# Shaping a minibinder against citrate synthase

The target was a gammaproteobacterial citrate synthase, with this sequence: MADTKYWDERNQTIVSSVGHWSGGNDVNVRGYSLMNELMGNVSYLQLVILNATGKFVARNIADWLEVCFMGLSYPDSRIWCNQIAAYAADTNTSVVASATSAILAADSRAYGGSQARKLSMQAQLEMYKNYKEGISLGQIIKSVKFKNGKPIIVGFARPIDRDDERLKPFSDVQKKLGIEQGEYLKFALKLSQYLNEHYQLSINCGGYASAFLLDHGFTPEEGYKINAFAVVSGAVACFNNFEKQSANSFIPMKCQDIEYIGRAPRAIEE

The starting minibinder had this sequence: SSELEKKLLGGDEEFESLYDDPDNEDLKDLRETFLAVASVLYAHHVKRNGSVEEALEMVDRLKGYFRIAVEEYKENN

All structures and binding effects described here were computed, and none came from measurement. The binder had 77 residues, and every residue named with a higher number belongs to the target.

## The site

The binder laid its helices 3 and 4 across a largely helical surface. Helix 3 ran from the target loop carrying Arg109, Ala110 and Tyr111, past Leu104 and Ala97, to the loop carrying Asn92, Thr93 and Ser94. Helix 4 covered the target's Trp80 and Tyr87 and reached the loop from Phe250 to Lys254. Each new design made one substitution in the best design so far, initially the starting sequence.

## Side chains along helices 3 and 4

Once Arg61His was introduced in helix 4, the binder was predicted to bind more weakly. Arginine had rested against the target's Tyr87, and histidine did too, while the binder's Leu30 lost contact with Ala110. A long, charged side chain may lie better across a tyrosine ring, but the contacts offered no clear explanation. Arg61 was kept.

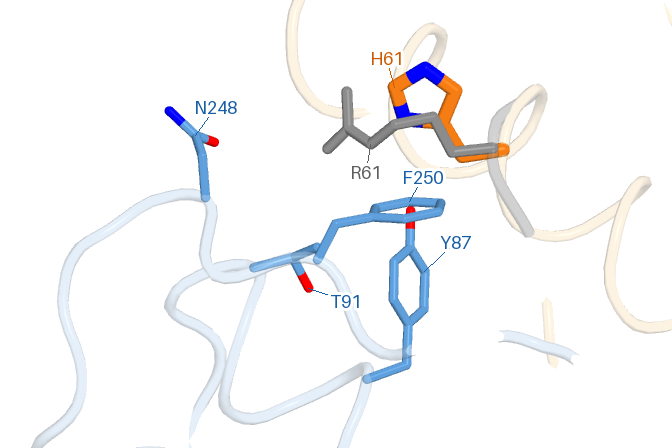
Arg61His is shown near Tyr87, Asn248 and Phe250, with the old side chain gray, the new one orange and target residues blue. Each close-up shows one of several predicted models, with close polar atoms joined by dashes; the text follows the consensus of the predictions, so the two can differ.

The Ala36Ile variant was set against the best design so far, and its predicted binding was inferior. Both residues touched the target's Leu104, but with isoleucine the binder's Val40, one turn along helix 3, came away from Ala97 and Thr100. The branched side chain probably propped the helix off a surface that alanine let it approach closely. Ala36 stayed.

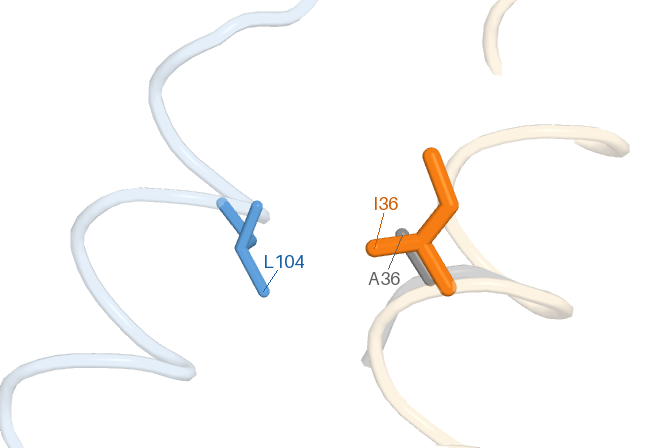
Ala36Ile is shown beside the target's Leu104.

Leu30Lys, in helix 3, left the binder weaker in the prediction. Leucine had nestled against the target's Ala110 and Tyr111, whereas lysine found no lasting partner. The binder's Ala69 also lost its contact and backbone hydrogen bond with Tyr111, and Val40 lost Ala97. A charged side chain seemed a poor match for this nonpolar patch, where both helices met the target. Leu30 was retained.

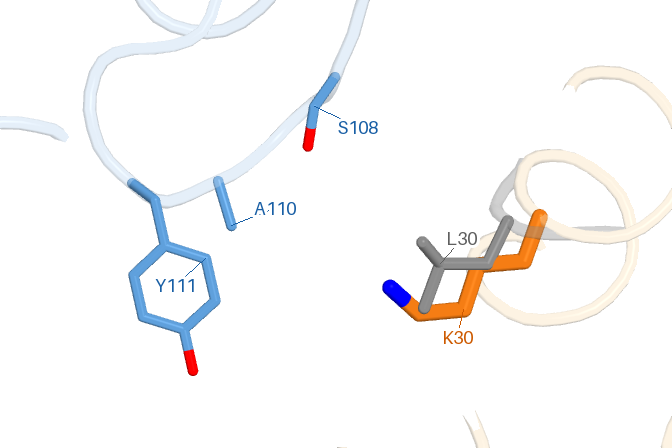
Leu30Lys is shown with the target's Ser108, Ala110 and Tyr111.

Under Leu62Phe, in helix 4, interaction with the target was predicted to be disfavoured. Phenylalanine kept leucine's contact with Tyr87, added a backbone hydrogen bond to it and reached Ile84. However, the binder's Tyr65 shifted from Tyr87 toward Gln83 and Ile84, Leu30 lost Tyr111, and Val40 lost Ala97. The larger ring apparently gained its contacts at its neighbours' expense, and the substitution was dropped.

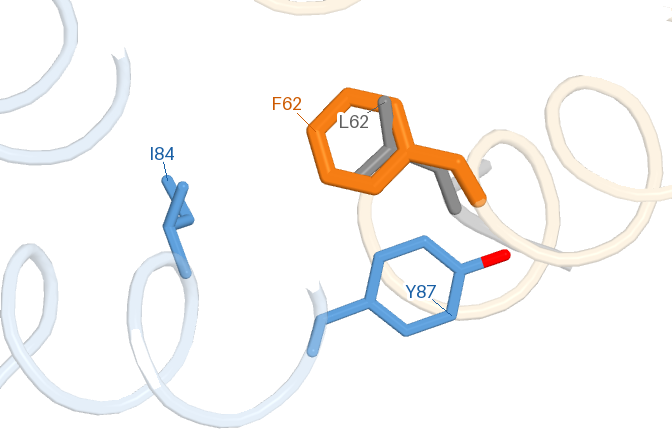
Leu62Phe is shown against the target's Ile84 and Tyr87.

## Helix 4 between Trp80 and the Phe250 loop

Once Glu72Arg was introduced, predicted binding became neither tighter nor weaker. Glutamate had only grazed the target's Tyr111 and Lys254. Arginine made a hydrogen bond to the backbone of Met253, while the binder's Glu25 met Arg109 and Tyr73 formed a backbone hydrogen bond to Tyr111. Hydrogen bonds at an exposed edge often do little more than replace bonds to water, which may explain the tie. Glu72 stayed.

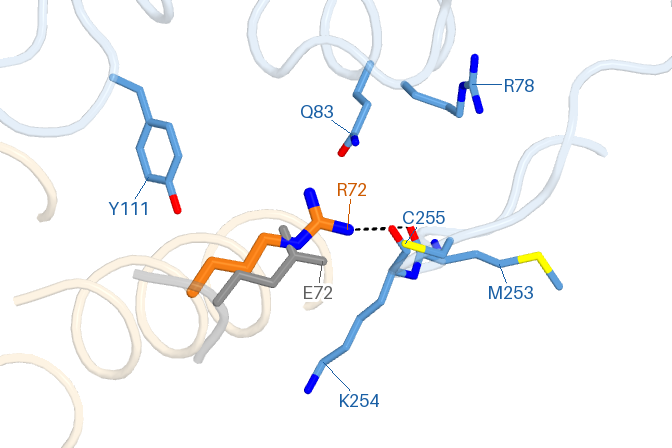
Glu72Arg is shown near the target's Tyr111, Met253 and Lys254.

The Phe66Ile variant was compared with the best design so far, and its computed binding was far inferior. Phenylalanine had lain against the target's Trp80. With isoleucine, the binder could not be placed reliably, so no new contacts could be read. A short, branched side chain plausibly failed to replace a broad aromatic face against the tryptophan. Phe66 was kept.

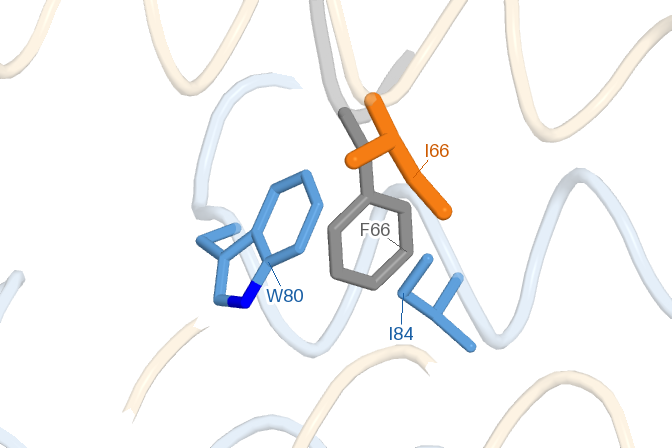
Phe66Ile is shown with the target's Trp80 and Ile84.

Glu72Gln left an about equally good binder in the prediction. Glutamine brushed the target's Tyr111 and gave up glutamate's marginal contact with Lys254. Negative, positive and neutral side chains had now fared alike here, suggesting that this peripheral position contributed little. Glutamate again remained.

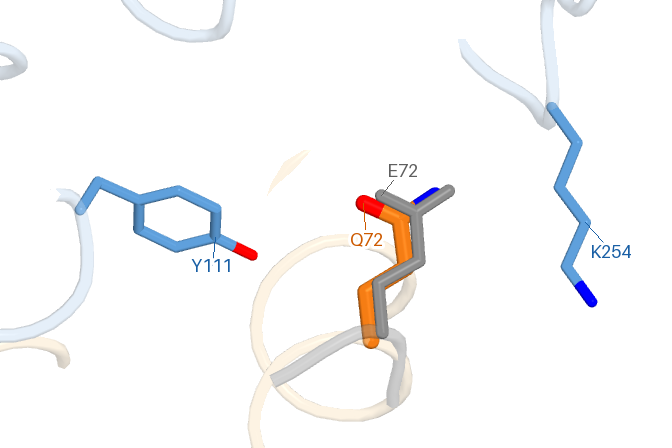
Glu72Gln is shown near the target's Tyr111 and Lys254.

Under Tyr65Phe, interaction with the target was predicted to be favoured. Tyrosine had contacted Tyr87, Phe250 and Pro252, and had made a hydrogen bond to the backbone of Phe250. Phenylalanine gave up that bond but kept the nonpolar contacts and added Ile251, while the binder's Ile68 gained Pro252. Removing the hydroxyl probably let the ring settle more snugly into this hydrophobic recess. This became the best design so far.

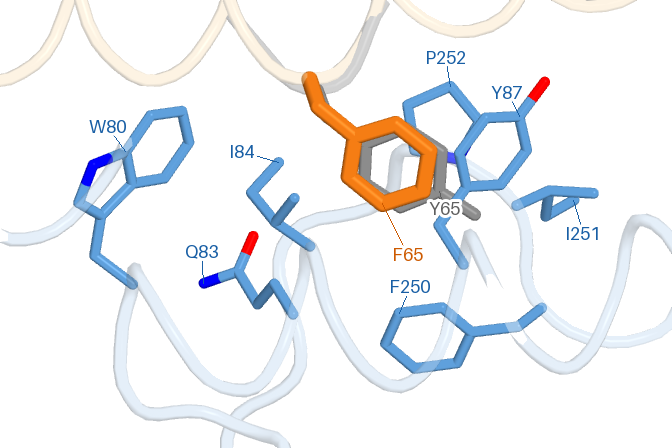
Tyr65Phe is shown among the target's Tyr87, Phe250, Ile251 and Pro252.

Once Phe65Lys was introduced, the binder was predicted to become much weaker. Lysine still touched the target's Tyr87 and reached Gln83 and Met253, but it abandoned Phe250, Ile251 and Pro252. The binder's Ile68 also lost Pro252, although Leu41 gained Ala88. A flexible, charged chain presumably could not fill the recess as either aromatic ring had. Phe65 was retained.

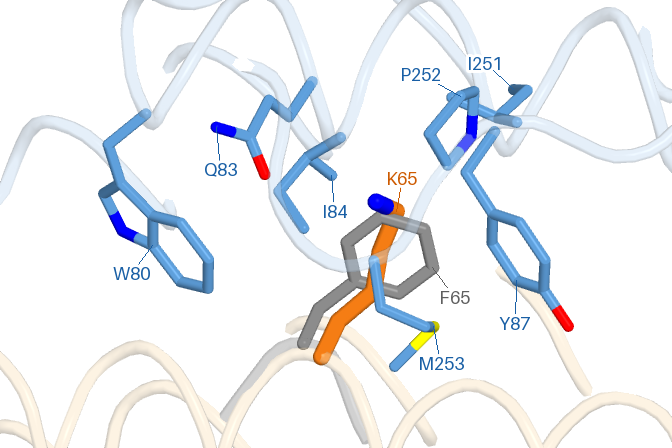
Phe65Lys is shown with the target's Gln83, Tyr87, Ile251, Pro252 and Met253.

## The Ser94 loop and the Trp80 patch

The His44Asp variant, altered in helix 3, was set against the best design so far, and its predicted binding was superior. In the Phe65 design, histidine had touched the target's Thr93, Ser94 and Ala97 and formed a hydrogen bond to Ser94. Aspartate bonded to both the side chain and the backbone of Ser94 and stayed against Ala97, while the binder's Leu41 gained Thr93. A compact carboxylate is well suited to accepting bonds from a serine hydroxyl and a backbone amide, which may explain the gain. Asp44 was carried forward with Phe65.

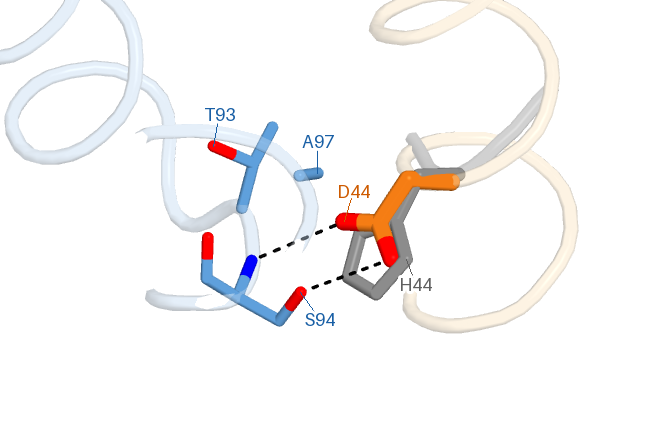
His44Asp is shown beside the target's Thr93, Ser94 and Ala97.

Phe66Leu left the binder far weaker in the prediction. Leucine still touched the target's Trp80, and the binder's Phe65 gained Gln83, but Leu41 lost Thr93 and Glu72 lost Lys254. With both leucine and isoleucine faring badly, hydrophobicity alone appeared insufficient at position 66. The ring's size and flat shape probably mattered, and Phe66 stayed.

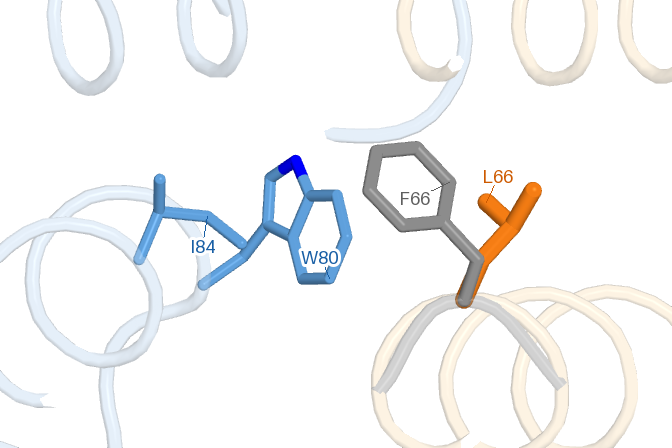
Phe66Leu is shown with the target's Trp80 and Ile84.

Under Ala69Leu, in helix 4, the modelled interaction was strongly disfavoured. Alanine had fitted against the target's Trp80 and Tyr111, with a backbone hydrogen bond to the latter. Leucine kept that bond and the Trp80 contact but no longer lay against Tyr111. One turn away, the binder's Phe65 moved from Tyr87, Phe250 and Ile251 toward Gln83 and Ile84. The added bulk seemed to have levered that ring out of its recess. Ala69 was kept.

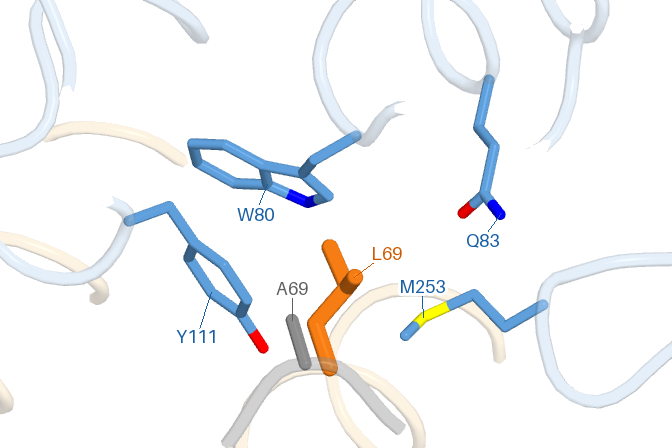
Ala69Leu is shown near the target's Trp80, Gln83, Tyr111 and Met253.

Once Ala69Phe was introduced, the binder was predicted to become weaker. Phenylalanine touched the target's Trp80 and Ile84 but lost both the contact and the hydrogen bond with Tyr111. The binder's Leu30 also lost Tyr111, and Leu41 lost Thr93. Crowding was again a likely cause, though size could not be the whole explanation, since the smaller leucine had cost more. Alanine remained.

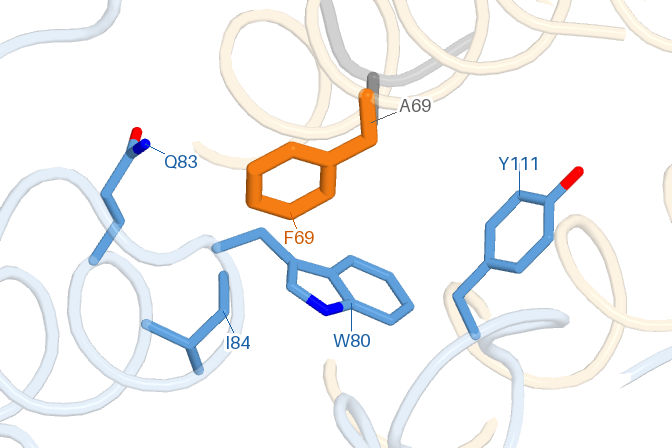
Ala69Phe is shown among the target's Trp80, Gln83, Ile84 and Tyr111.

## Helix 3 and the Tyr111 region

The Ala43Pro variant was compared with the best design so far, and its computed binding was superior. Neither residue at this helix 3 position made persistent contact with the target. Nearby, the binder's His45 gained Thr91, while Leu41 lost Thr93. Proline usually disturbs a helix, and a small bend may have repositioned the following turn, but the contacts did not establish the cause. Pro43 was carried forward with Asp44 and Phe65.

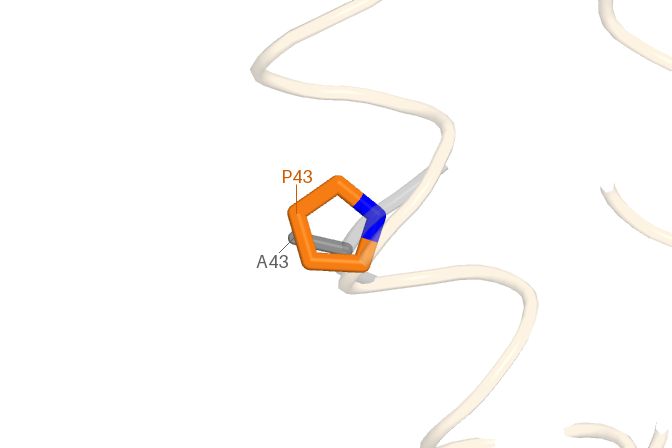
Ala43Pro is shown with no target residue close enough to be drawn.

Val37Leu, also in helix 3, left the binder much weaker in the prediction. Valine had touched the target's Ser101, and leucine additionally reached Ile84, Leu104 and Ala105. Yet the binder's Ala36 lost Leu104, Glu25 lost Arg109, and Asp29 exchanged its hydrogen bond to Gln115 for one to Ser108. New contacts of Leu41 with Thr93 and Phe65 with Trp80 did not compensate. The longer side chain probably wedged the helix out of position, and Val37 stayed.

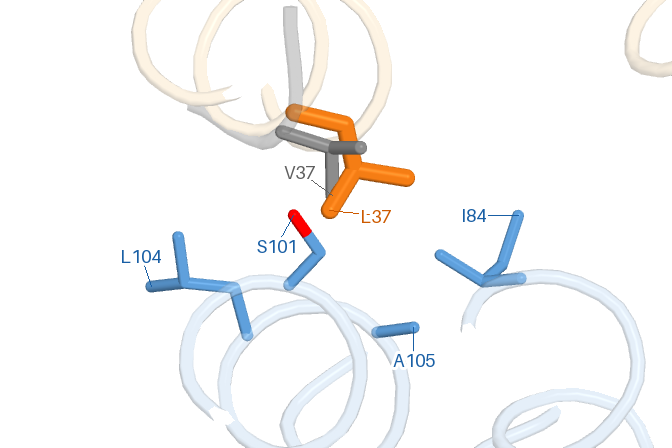
Val37Leu is shown with the target's Ile84, Ser101, Leu104 and Ala105.

Under Ala69Phe, now made in the design carrying Pro43, interaction with the target was predicted to be disfavoured. This time phenylalanine preserved alanine's contacts with Trp80 and Tyr111, including the backbone hydrogen bond, and added Ile84. The binder's Leu30 gained Trp80, but Glu25 lost Arg109 and Asp29 switched from Gln115 to Ser108. The ring seemed to fit only by disturbing helix 3, so Ala69 was retained.

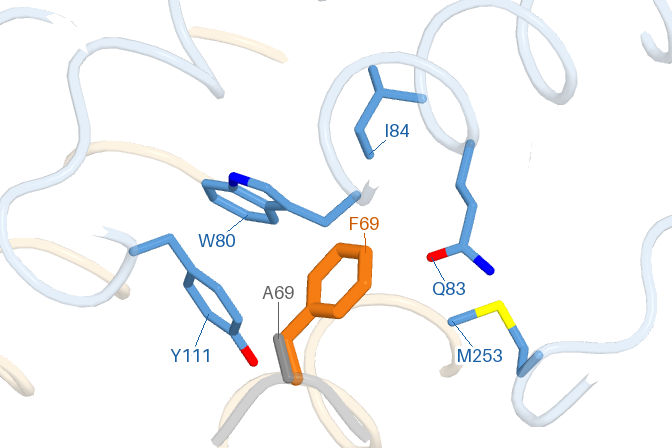
Ala69Phe is shown in the Pro43 design, near the target's Trp80, Ile84, Tyr111 and Met253.

## The complete interface

The best design overall carried Ala43Pro + His44Asp + Tyr65Phe. It was predicted to bind far better than the starting design, and its interface was modelled with confidence.

Its sequence was: SSELEKKLLGGDEEFESLYDDPDNEDLKDLRETFLAVASVLYPDHVKRNGSVEEALEMVDRLKGFFRIAVEEYKENN

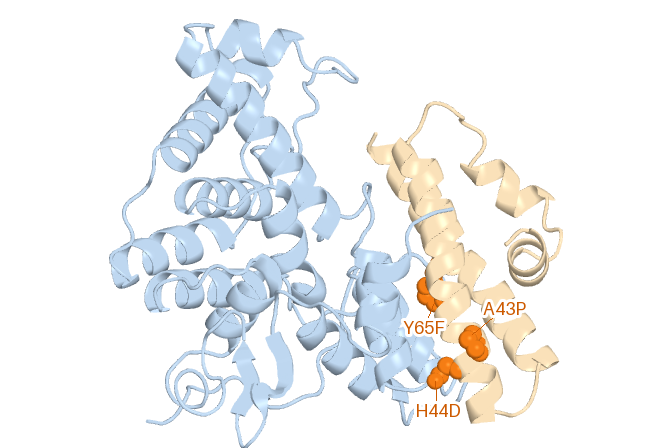
The final complex is shown with the target pale blue, the binder pale orange and the substituted side chains as orange spheres.

The predictions favoured a closely fitted nonpolar centre. On helix 4, this meant phenylalanine at position 65, against the target's Tyr87 and Phe250 to Pro252, and at position 66, against Trp80. Leu62 and Arg61 were preferred beside Tyr87, as was the small Ala69 against Trp80 and Tyr111. On helix 3, the predictions favoured hydrophobic Leu30 against Ala110 and Tyr111, and compact Ala36 and Val37 against Leu104 and Ser101.

Around this centre, the modelled interface was polar. Aspartate was favoured at position 44 for hydrogen bonding to the target's Ser94, and the adjacent Pro43 helped for uncertain reasons. The binder's Arg48 and Asn49 bonded to Asn92, while Asp26 and Asp29 engaged Arg109, although these positions were never varied. Position 72 tolerated either charge or none.

The predictions argued against lysine at positions 30 and 65, aliphatic replacements for Phe66, and added bulk at positions 36, 37, 62 and 69. Larger side chains often reached more of the target while displacing their neighbours, so the favoured residues were those that let both helices stay seated.